# Meeting grease and acid on one helical surface

How does a binder hold a surface that is greasy and acidic at once? The target, a DUF6455 family protein from Paracoccaceae, poses that problem. Its site is mostly helical, with tryptophans, alanines, leucines and a valine set among aspartates and glutamates. Nonpolar side chains want dry, close contact, while carboxylates want a positive partner or water. A binder has to sort out which of its positions should answer which need.

The binder is an antibody Fv with two chains, VH and VL. Residues are numbered sequentially along each chain as shown. The structures are computed, and so is the direction of every binding change; no measurement has confirmed either.

Target sequence: MTHPLGDIRHHFMLSQSMAKVIGADLAHAVHEGRLSQQDWSDAVTRCRGCDWAQACEDWLVAQGEADAAAPATCANAALFRRLAS

Starting design, the first running best: VH: QVQLVQSGAEVKETGESLNISCKVSGNISTNRRLSWVRQMPGNGLEWMGRINLVKGNTNYRPSFQGHVTISADKSTSTAYLQWRSLKASDTAMYYCARYLEEIDKETGTLTARAIWGQGTMVTVSS VL: EIVMTQSPLTLPVTPGAPASISCRSSQSLLALGGRSLLDWYLQKPGQSPQLLIYLGSKRASGVPDRFSGSGSGTDFTLKISRVEAEDVGVYYCMQRLKGEDFGQGTRLEIK

Co-folded model of the target and the binder:
């Protein structure tokens, strides 16, 4: 175990920013029953296990207001693709 | 191996219409935006606007709004810059450009490069 | 639109000497996490522009380490530690926080 979990507040922000950049509307997904509170808690925990938080933040900043696809390095890429469909 | 290949040079007269193209070859990356940039003879670079190649939505520099149309054909991965009626002041080099940012899975490092088309020279005689 | 102002507009440099180009924006380019959405491009004679620096200070792929970017918010600097003949061309700063806006360009000449 050489991989402590990252800061929860930071990764919560990264997870929300990623959803915004790729067009996954979290509030709508919750309303439709496609995303539970547990699903979101699990997603944030997966993000906290990521080794690339700094590069992820830089990538998110670099996208600006653009709509993009999640990078392959994102631990939640599959989740966000489903939610953006 | 992403490339941007632009249509060939054009010589036109004022009042004529024109459609120039920029084809994205290779696989589309996660970055979906493509910008058009004008460079008038002897002058600097001037952003005209951009398009999302997937959604088709556009953002224009206000001075170009209404004078040109930026569009894309998703099925052919081609962007277009169109004029309904050319002016002599439209004489310029026109570039398409994309920005590629990737996170290297092995190093965790963000890398970036820009891909520019070769340019399309448009000459409009008065 | 954000006005981008470069200085100097023409920069003659002796080969091997350092060079410094300034860029100022009319609005802060600072984004979340302390990064600035400011890029530097070089257009060599007869060529399409090429990216040198992004996010204020990061070198693009394949760019020699003699190029460095610094600054934040509204004031930015591109430095070349030792100018080489291949560095001749026009340098542009560009903001991409809101749309894209280029500076007027700085023509670097060998003298």

At the start, VH Ile103 and Leu110 lie against target Trp59, and VL Leu55 covers target Asp58, Val61 and Ala62. Charge pairs surround this core: VH Arg32 and Lys55 with target Asp67, and VL Arg35 and Lys58 with target Asp58.

## VH p.Asn31Arg/p.Asp104Tyr/p.Lys105Tyr

What happens when CDR-H1 gains a positive charge while two charged residues in CDR-H3 become tyrosines? Predicted affinity is far lower, and the running best stays as it was. Before the change, VH Asn31 only grazes target Gln63 and Asp104 only grazes Trp52, while Lys105 rests against Thr73. Afterwards the model places none of the three new side chains with confidence. Perhaps the two bulky aromatics are hard to fit here, but the substitutions came together and the loss cannot be assigned to any one of them.

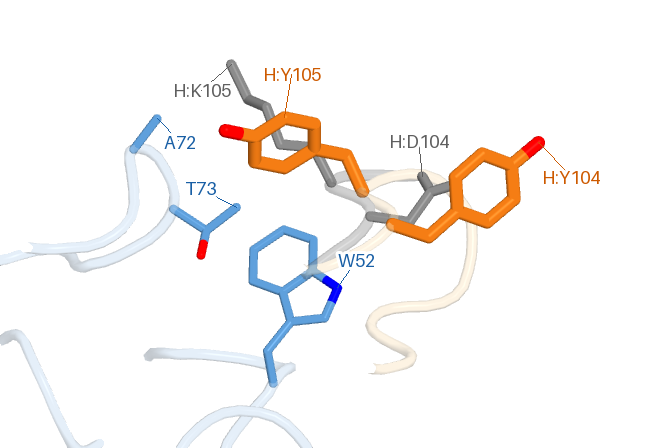
VH p.Lys105Tyr and p.Asp104Tyr, with the old side chains in gray, the new ones in orange and target Trp52, Ala72 and Thr73 in blue. Here and below, any dashes link polar atoms that lie close in one sampled model; some don't hold up in repeat predictions, and the text doesn't count them.

## VL p.Leu97Lys

CDR-L3 carries a leucine at position 97. Does a long, positively charged lysine do more there? The substitution is predicted to be neutral, so the running best is kept. Leu97 has no steady contact with the target, and Lys97 comes only marginally near target Glu65. Elsewhere, VH Arg33 now also lies against target Gln63. A plausible reading is that a charge held this loosely to its partner adds little.

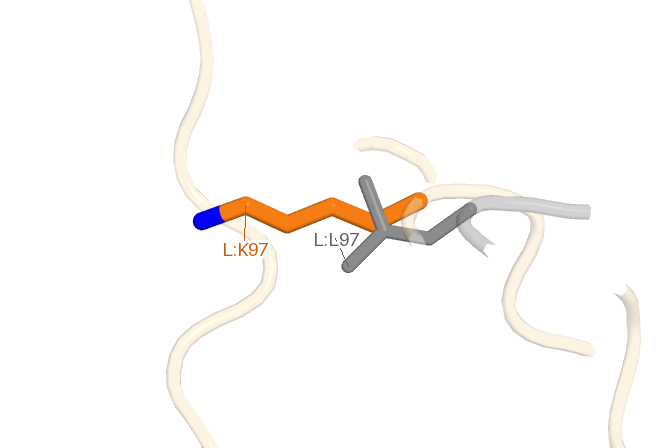
VL p.Leu97Lys, with no target residue close enough to be drawn.

## VH p.Lys55Pro

What if the lysine at position 55 of CDR-H2 gives way to proline, which is shorter, rigid and uncharged? The substitution is predicted to be deleterious, and the running best does not change. Lys55 lies along target Asp67 and forms a salt bridge with it. Proline cannot form one, and the model finds no dependable placement for it. Loss of that charge pair is the likely reason.

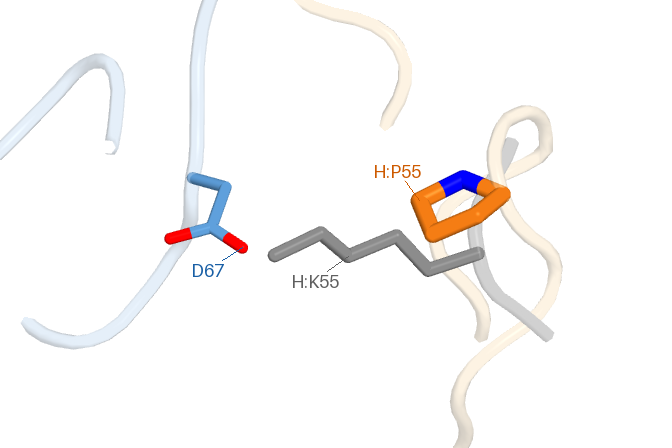
VH p.Lys55Pro beside target Asp67.

## VL p.Leu37Ser

In CDR-L1, can a small polar serine stand in for the leucine at position 37? It is predicted to boost binding, and the design with Ser37 becomes the running best. On contacts alone this is surprising: Leu37 rests against target Val61, and Ser37 merely brushes it. There are gains nearby, as VL Arg35 now lies against Val61 and VH Arg32 against target Ala69. They may compensate, but the contacts do not fully explain the result.

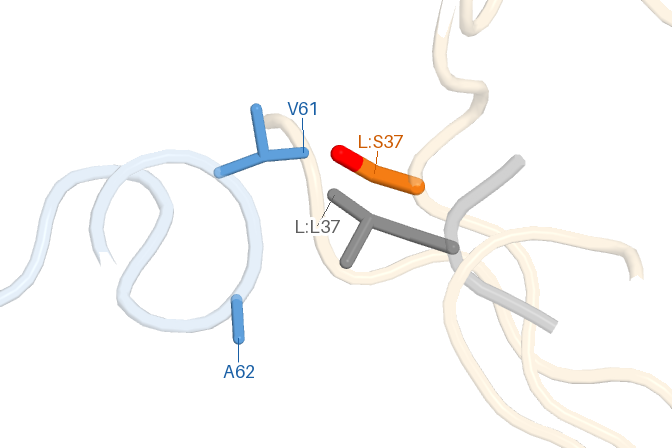
VL p.Leu37Ser near target Val61 and Ala62.

## VH p.Ser29Ala/p.Lys105Pro with VL p.Arg35Ile

Three positions now turn less polar together: Ser29 in CDR-H1, Lys105 in CDR-H3 and Arg35 in CDR-L1. Is giving up two positive charges a fair trade? The predicted effect is positive, and all three substitutions are carried forward. VL Arg35 had a salt bridge with target Asp58. Ile35 loses it but lies against target Glu57, Asp58 and Val61. At VH 29 the slight contact with target Ala69 is unchanged, while Pro105 only skims target Trp52 and Thr73. VH Arg33 also gains a side-chain hydrogen bond to the backbone of target Gln63, and VH Arg50 settles against target Ala66. Isoleucine's nonpolar surface may suit Val61, but this candidate alone cannot say which substitution helps.

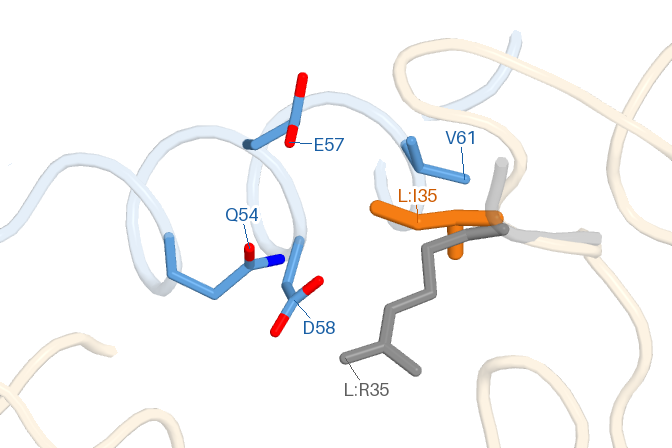
VL p.Arg35Ile with target Gln54, Glu57, Asp58 and Val61.

## VH p.Thr107Tyr

Would a large aromatic ring at position 107 of CDR-H3 find a use for itself where a threonine stood? Predicted affinity is essentially unchanged, and the running best stays in place. Thr107 has only a faint contact with target Trp52, and so does Tyr107. The extra aromatic surface apparently finds no firm partner, which fits the flat result.

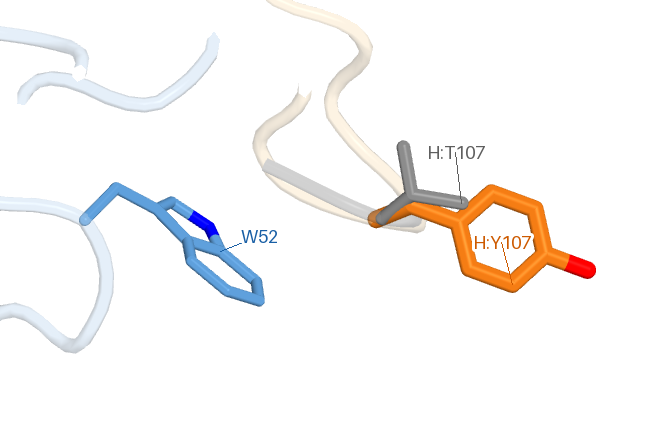
VH p.Thr107Tyr near target Trp52.

## VH p.Gly108Asp

Glycine 108, also in CDR-H3, has no side chain. What does a negatively charged one bring? It is predicted to diminish binding, and Gly108 is retained. The contacts themselves look fuller: Gly108 only grazes target Trp52 and Ala55, whereas Asp108 lies against Trp52, and VH Lys55 adds contact with target Asp67. In exchange, VH Arg50 gives up its contact with target Ala66. A likely reason for the loss is charge, since the new carboxylate joins a site already rich in acids.

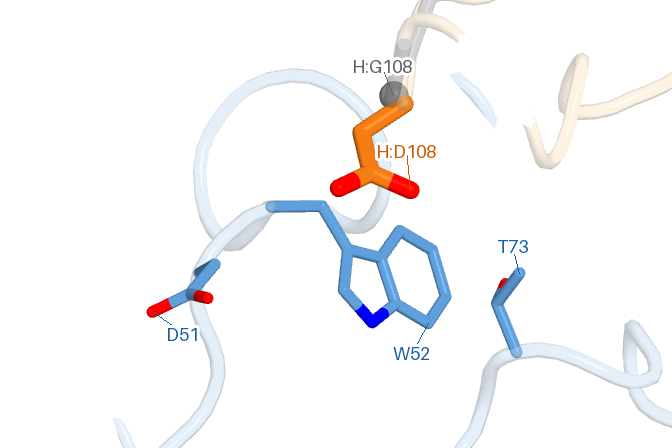
VH p.Gly108Asp with target Asp51, Trp52 and Thr73.

## VH p.Gly108Arg

What if the same glycine becomes arginine, long and positively charged? Predicted affinity is higher, and Arg108 joins the running best. The new side chain lies against target Trp52 and forms a salt bridge with target Asp51. VH Arg32 now shows its salt bridge with target Asp67, and VH Lys55 lies closer along that same aspartate, though VH Arg50 again loses its contact with Ala66. Aspartate at this position also reached Trp52, so the sign of the charge is the likely difference.

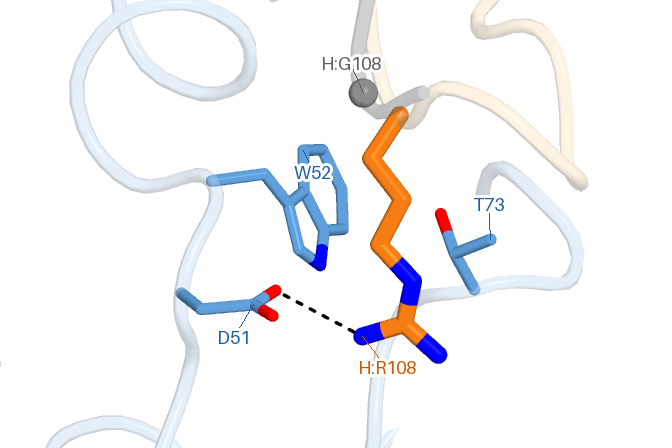
VH p.Gly108Arg with target Asp51, Trp52 and Thr73.

## VH p.Thr30Ser with VL p.Ser37His/p.Lys58Ser

Here CDR-H1 loses a methyl group, CDR-L1 takes on a ring, and CDR-L2 swaps a lysine for a short, neutral serine. Can the interface absorb all three? Predicted affinity is far lower, and none of them is kept. In the running best, VH Thr30 shares a backbone-to-backbone hydrogen bond with target Ala69, VL Ser37 brushes Val61, and VL Lys58 forms a salt bridge with target Asp58. None of the replacements is placed confidently. Losing the lysine's charge may well matter, but the candidate does not separate the three effects.

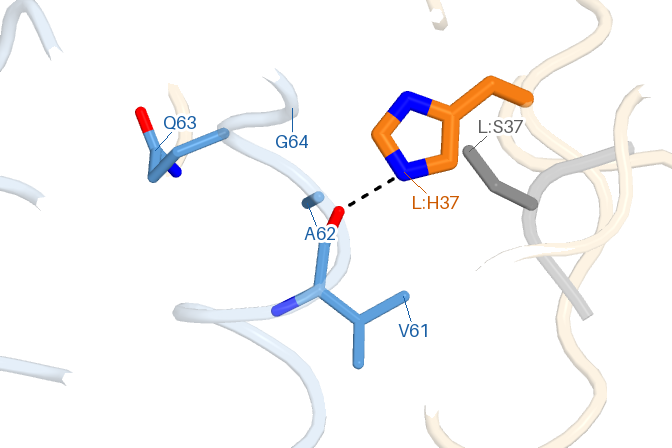
VL p.Ser37His with target Val61, Ala62, Gln63 and Gly64.

## VH p.Ala29Tyr/p.Thr30Ile/p.Arg108Gln

Two neighbors in CDR-H1 grow larger, and Arg108 becomes glutamine, which is polar but uncharged. How much does that cost? The combination is predicted to be strongly deleterious, and the running best is unchanged. Tyr29 still only skims target Ala69, and Ile30 keeps the backbone hydrogen bond to it. Gln108 stays against target Trp52 but loses the salt bridge with Asp51. That loss probably contributes, yet the contacts do not account for so large a drop, and its source among the three stays open.

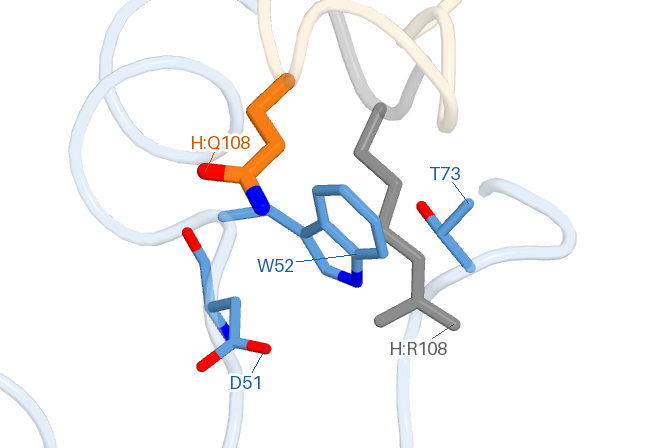
VH p.Arg108Gln with target Asp51, Trp52 and Thr73.

## VH p.Leu110Lys

Does a positive charge serve position 110 of CDR-H3 better than leucine's nonpolar side chain? The predicted effect is strongly negative, and Leu110 stays. Leu110 lies against target Asp58 and Trp59, and the model cannot confidently place Lys110 against either. Although an aspartate is close by, the nonpolar contact beside the tryptophan is probably what is missed.

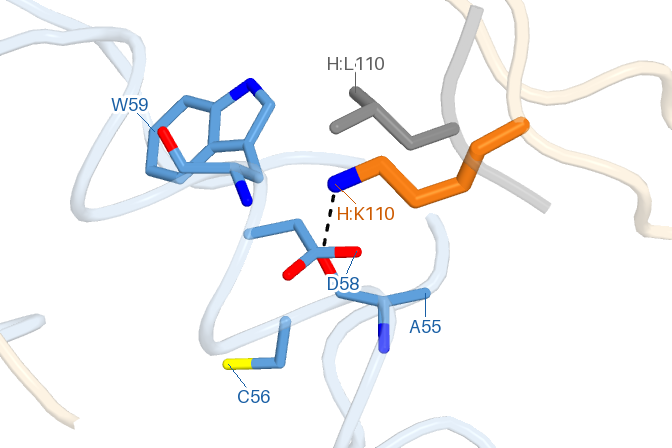
VH p.Leu110Lys with target Ala55, Cys56, Asp58 and Trp59.

## VL p.Ile35Arg

Position 35 of CDR-L1 held arginine at the start. What if arginine returns, with everything else in the running best left alone? It is predicted to be deleterious, and Ile35 remains. Arg35 regains the salt bridge with target Asp58 but gives up contact with Glu57 and Val61. VL Gly33 gains a hydrogen bond from its backbone to Glu57, while VH Arg33 no longer lies against target Gln63. Because this candidate isolates the position, it supports isoleucine here, possibly because VL Lys58 already pairs with Asp58.

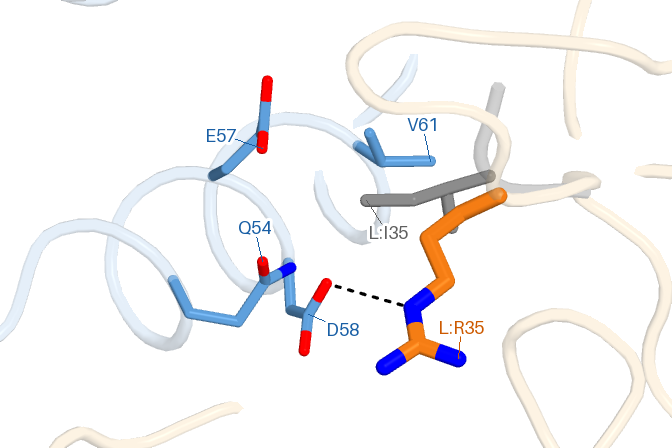
VL p.Ile35Arg with target Gln54, Glu57, Asp58 and Val61.

## VL p.Ile35Lys/p.Lys58Asn/p.Arg96Gly

Now the light chain shifts its charges: one arrives in CDR-L1, while CDR-L2 and CDR-L3 each lose one. Is the position of a charge as important as its presence? Predicted affinity falls far below that of the running best, which is kept. The contacts at stake are Ile35 against target Glu57, Asp58 and Val61, the Lys58 salt bridge with Asp58, and a hydrogen bond from the Arg96 side chain to the backbone of target Ala62. None of the three replacements has a reliable placement. Several useful contacts may be lost at once, and their shares cannot be separated.

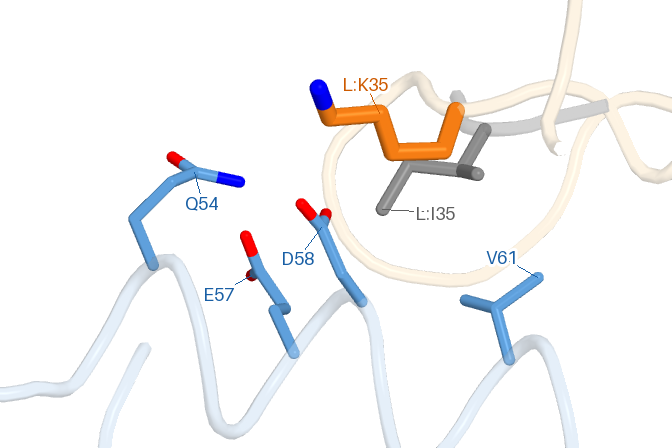
VL p.Ile35Lys with target Gln54, Glu57, Asp58 and Val61.

## VL p.Arg96Leu

Can leucine, nonpolar like much of the surface, replace Arg96 in CDR-L3? It is predicted to diminish binding greatly, so Arg96 stays. The arginine side chain hydrogen-bonds to the backbone of target Ala62. Leucine's side chain cannot hydrogen-bond, and its pose is uncertain. This single substitution suggests that the polar contact matters at position 96.

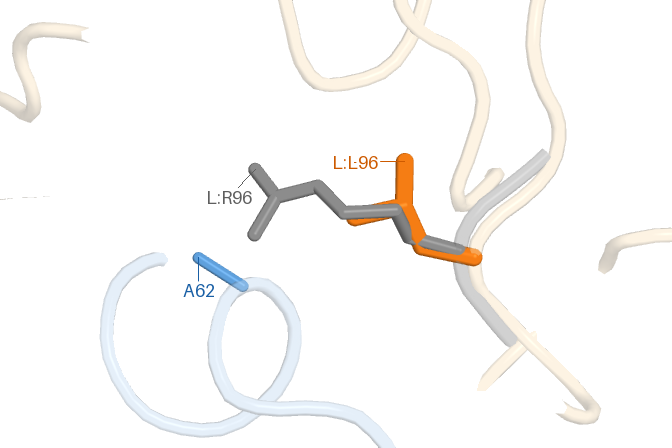
VL p.Arg96Leu near target Ala62, with the variant laid onto the earlier design's pose.

## VL p.Leu55Asp

What does a negative charge do at position 55 of CDR-L2, where leucine sits? Predicted affinity is far lower, and Leu55 is retained. Leucine covers target Asp58, Val61 and Ala62, but aspartate gets no confident placement there. It is both polar and negatively charged, a poor expected match for two nonpolar residues and an acid.

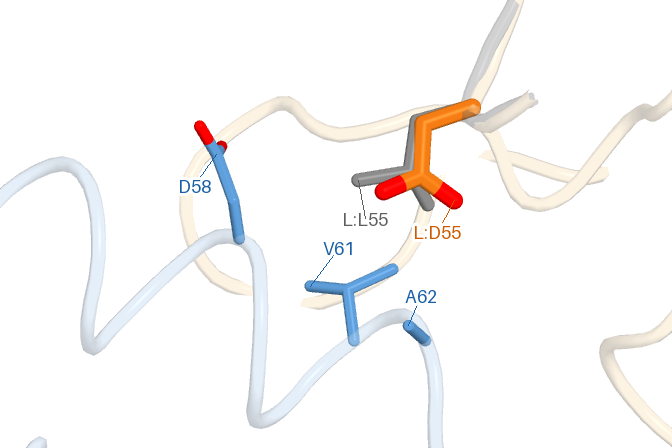
VL p.Leu55Asp with target Asp58, Val61 and Ala62, with the variant laid onto the earlier design's pose.

## The design that stands

The overall best carries VH p.Ser29Ala/p.Lys105Pro/p.Gly108Arg and VL p.Arg35Ile/p.Leu37Ser. Its predicted affinity is far higher than that of the starting design, although its modelled interface earns only moderate confidence.

Best design: VH: QVQLVQSGAEVKETGESLNISCKVSGNIATNRRLSWVRQMPGNGLEWMGRINLVKGNTNYRPSFQGHVTISADKSTSTAYLQWRSLKASDTAMYYCARYLEEIDPETRTLTARAIWGQGTMVTVSS VL: EIVMTQSPLTLPVTPGAPASISCRSSQSLLALGGISSLDWYLQKPGQSPQLLIYLGSKRASGVPDRFSGSGSGTDFTLKISRVEAEDVGVYYCMQRLKGEDFGQGTRLEIK

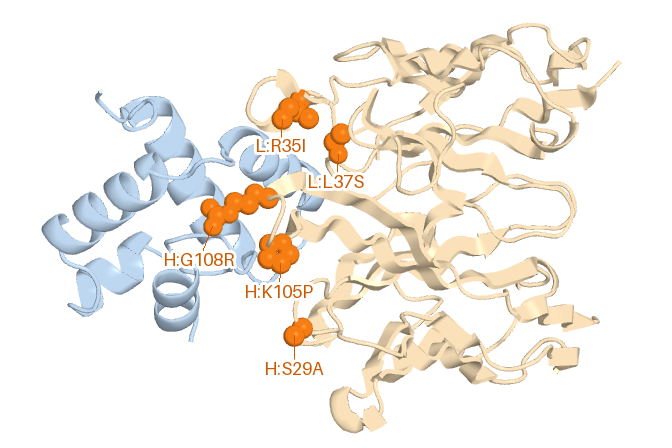
The whole complex, with the target in pale blue, the binder in pale orange and the side chains that differ from the start as orange spheres.

## What this target wants from a binder

The predictions favor a nonpolar center. Leucine at VH 110 and VL 55 serves the surface around target Asp58, Trp59, Val61 and Ala62, and the charged replacements tried there fare far worse. Isoleucine is preferred to arginine at VL 35, even with an aspartate in reach.

Around that center, they favor positive charge where it meets a specific acid: VH Lys55 with Asp67, and VH Arg108 with Asp51. VL Lys58 with Asp58 looks similar, but it was changed only in combinations. VL 96 wants a side chain that can hydrogen-bond to the target's backbone; arginine does so, and leucine does not.

Not every position is demanding. VH 107 and VL 97 each accept a very different residue with little predicted change. VL 37 favors serine over leucine for reasons the contacts leave unclear, and the separate contributions of VH Ala29 and Pro105 are unresolved.

What should be avoided? Chiefly, negative charge facing the target's acids, as at VH 108 and VL 55, and the loss of an established charge pair, as at VH 55. Adding a positive charge is no cure-all either: the predictions reward it where it finds a partner without displacing a good nonpolar contact.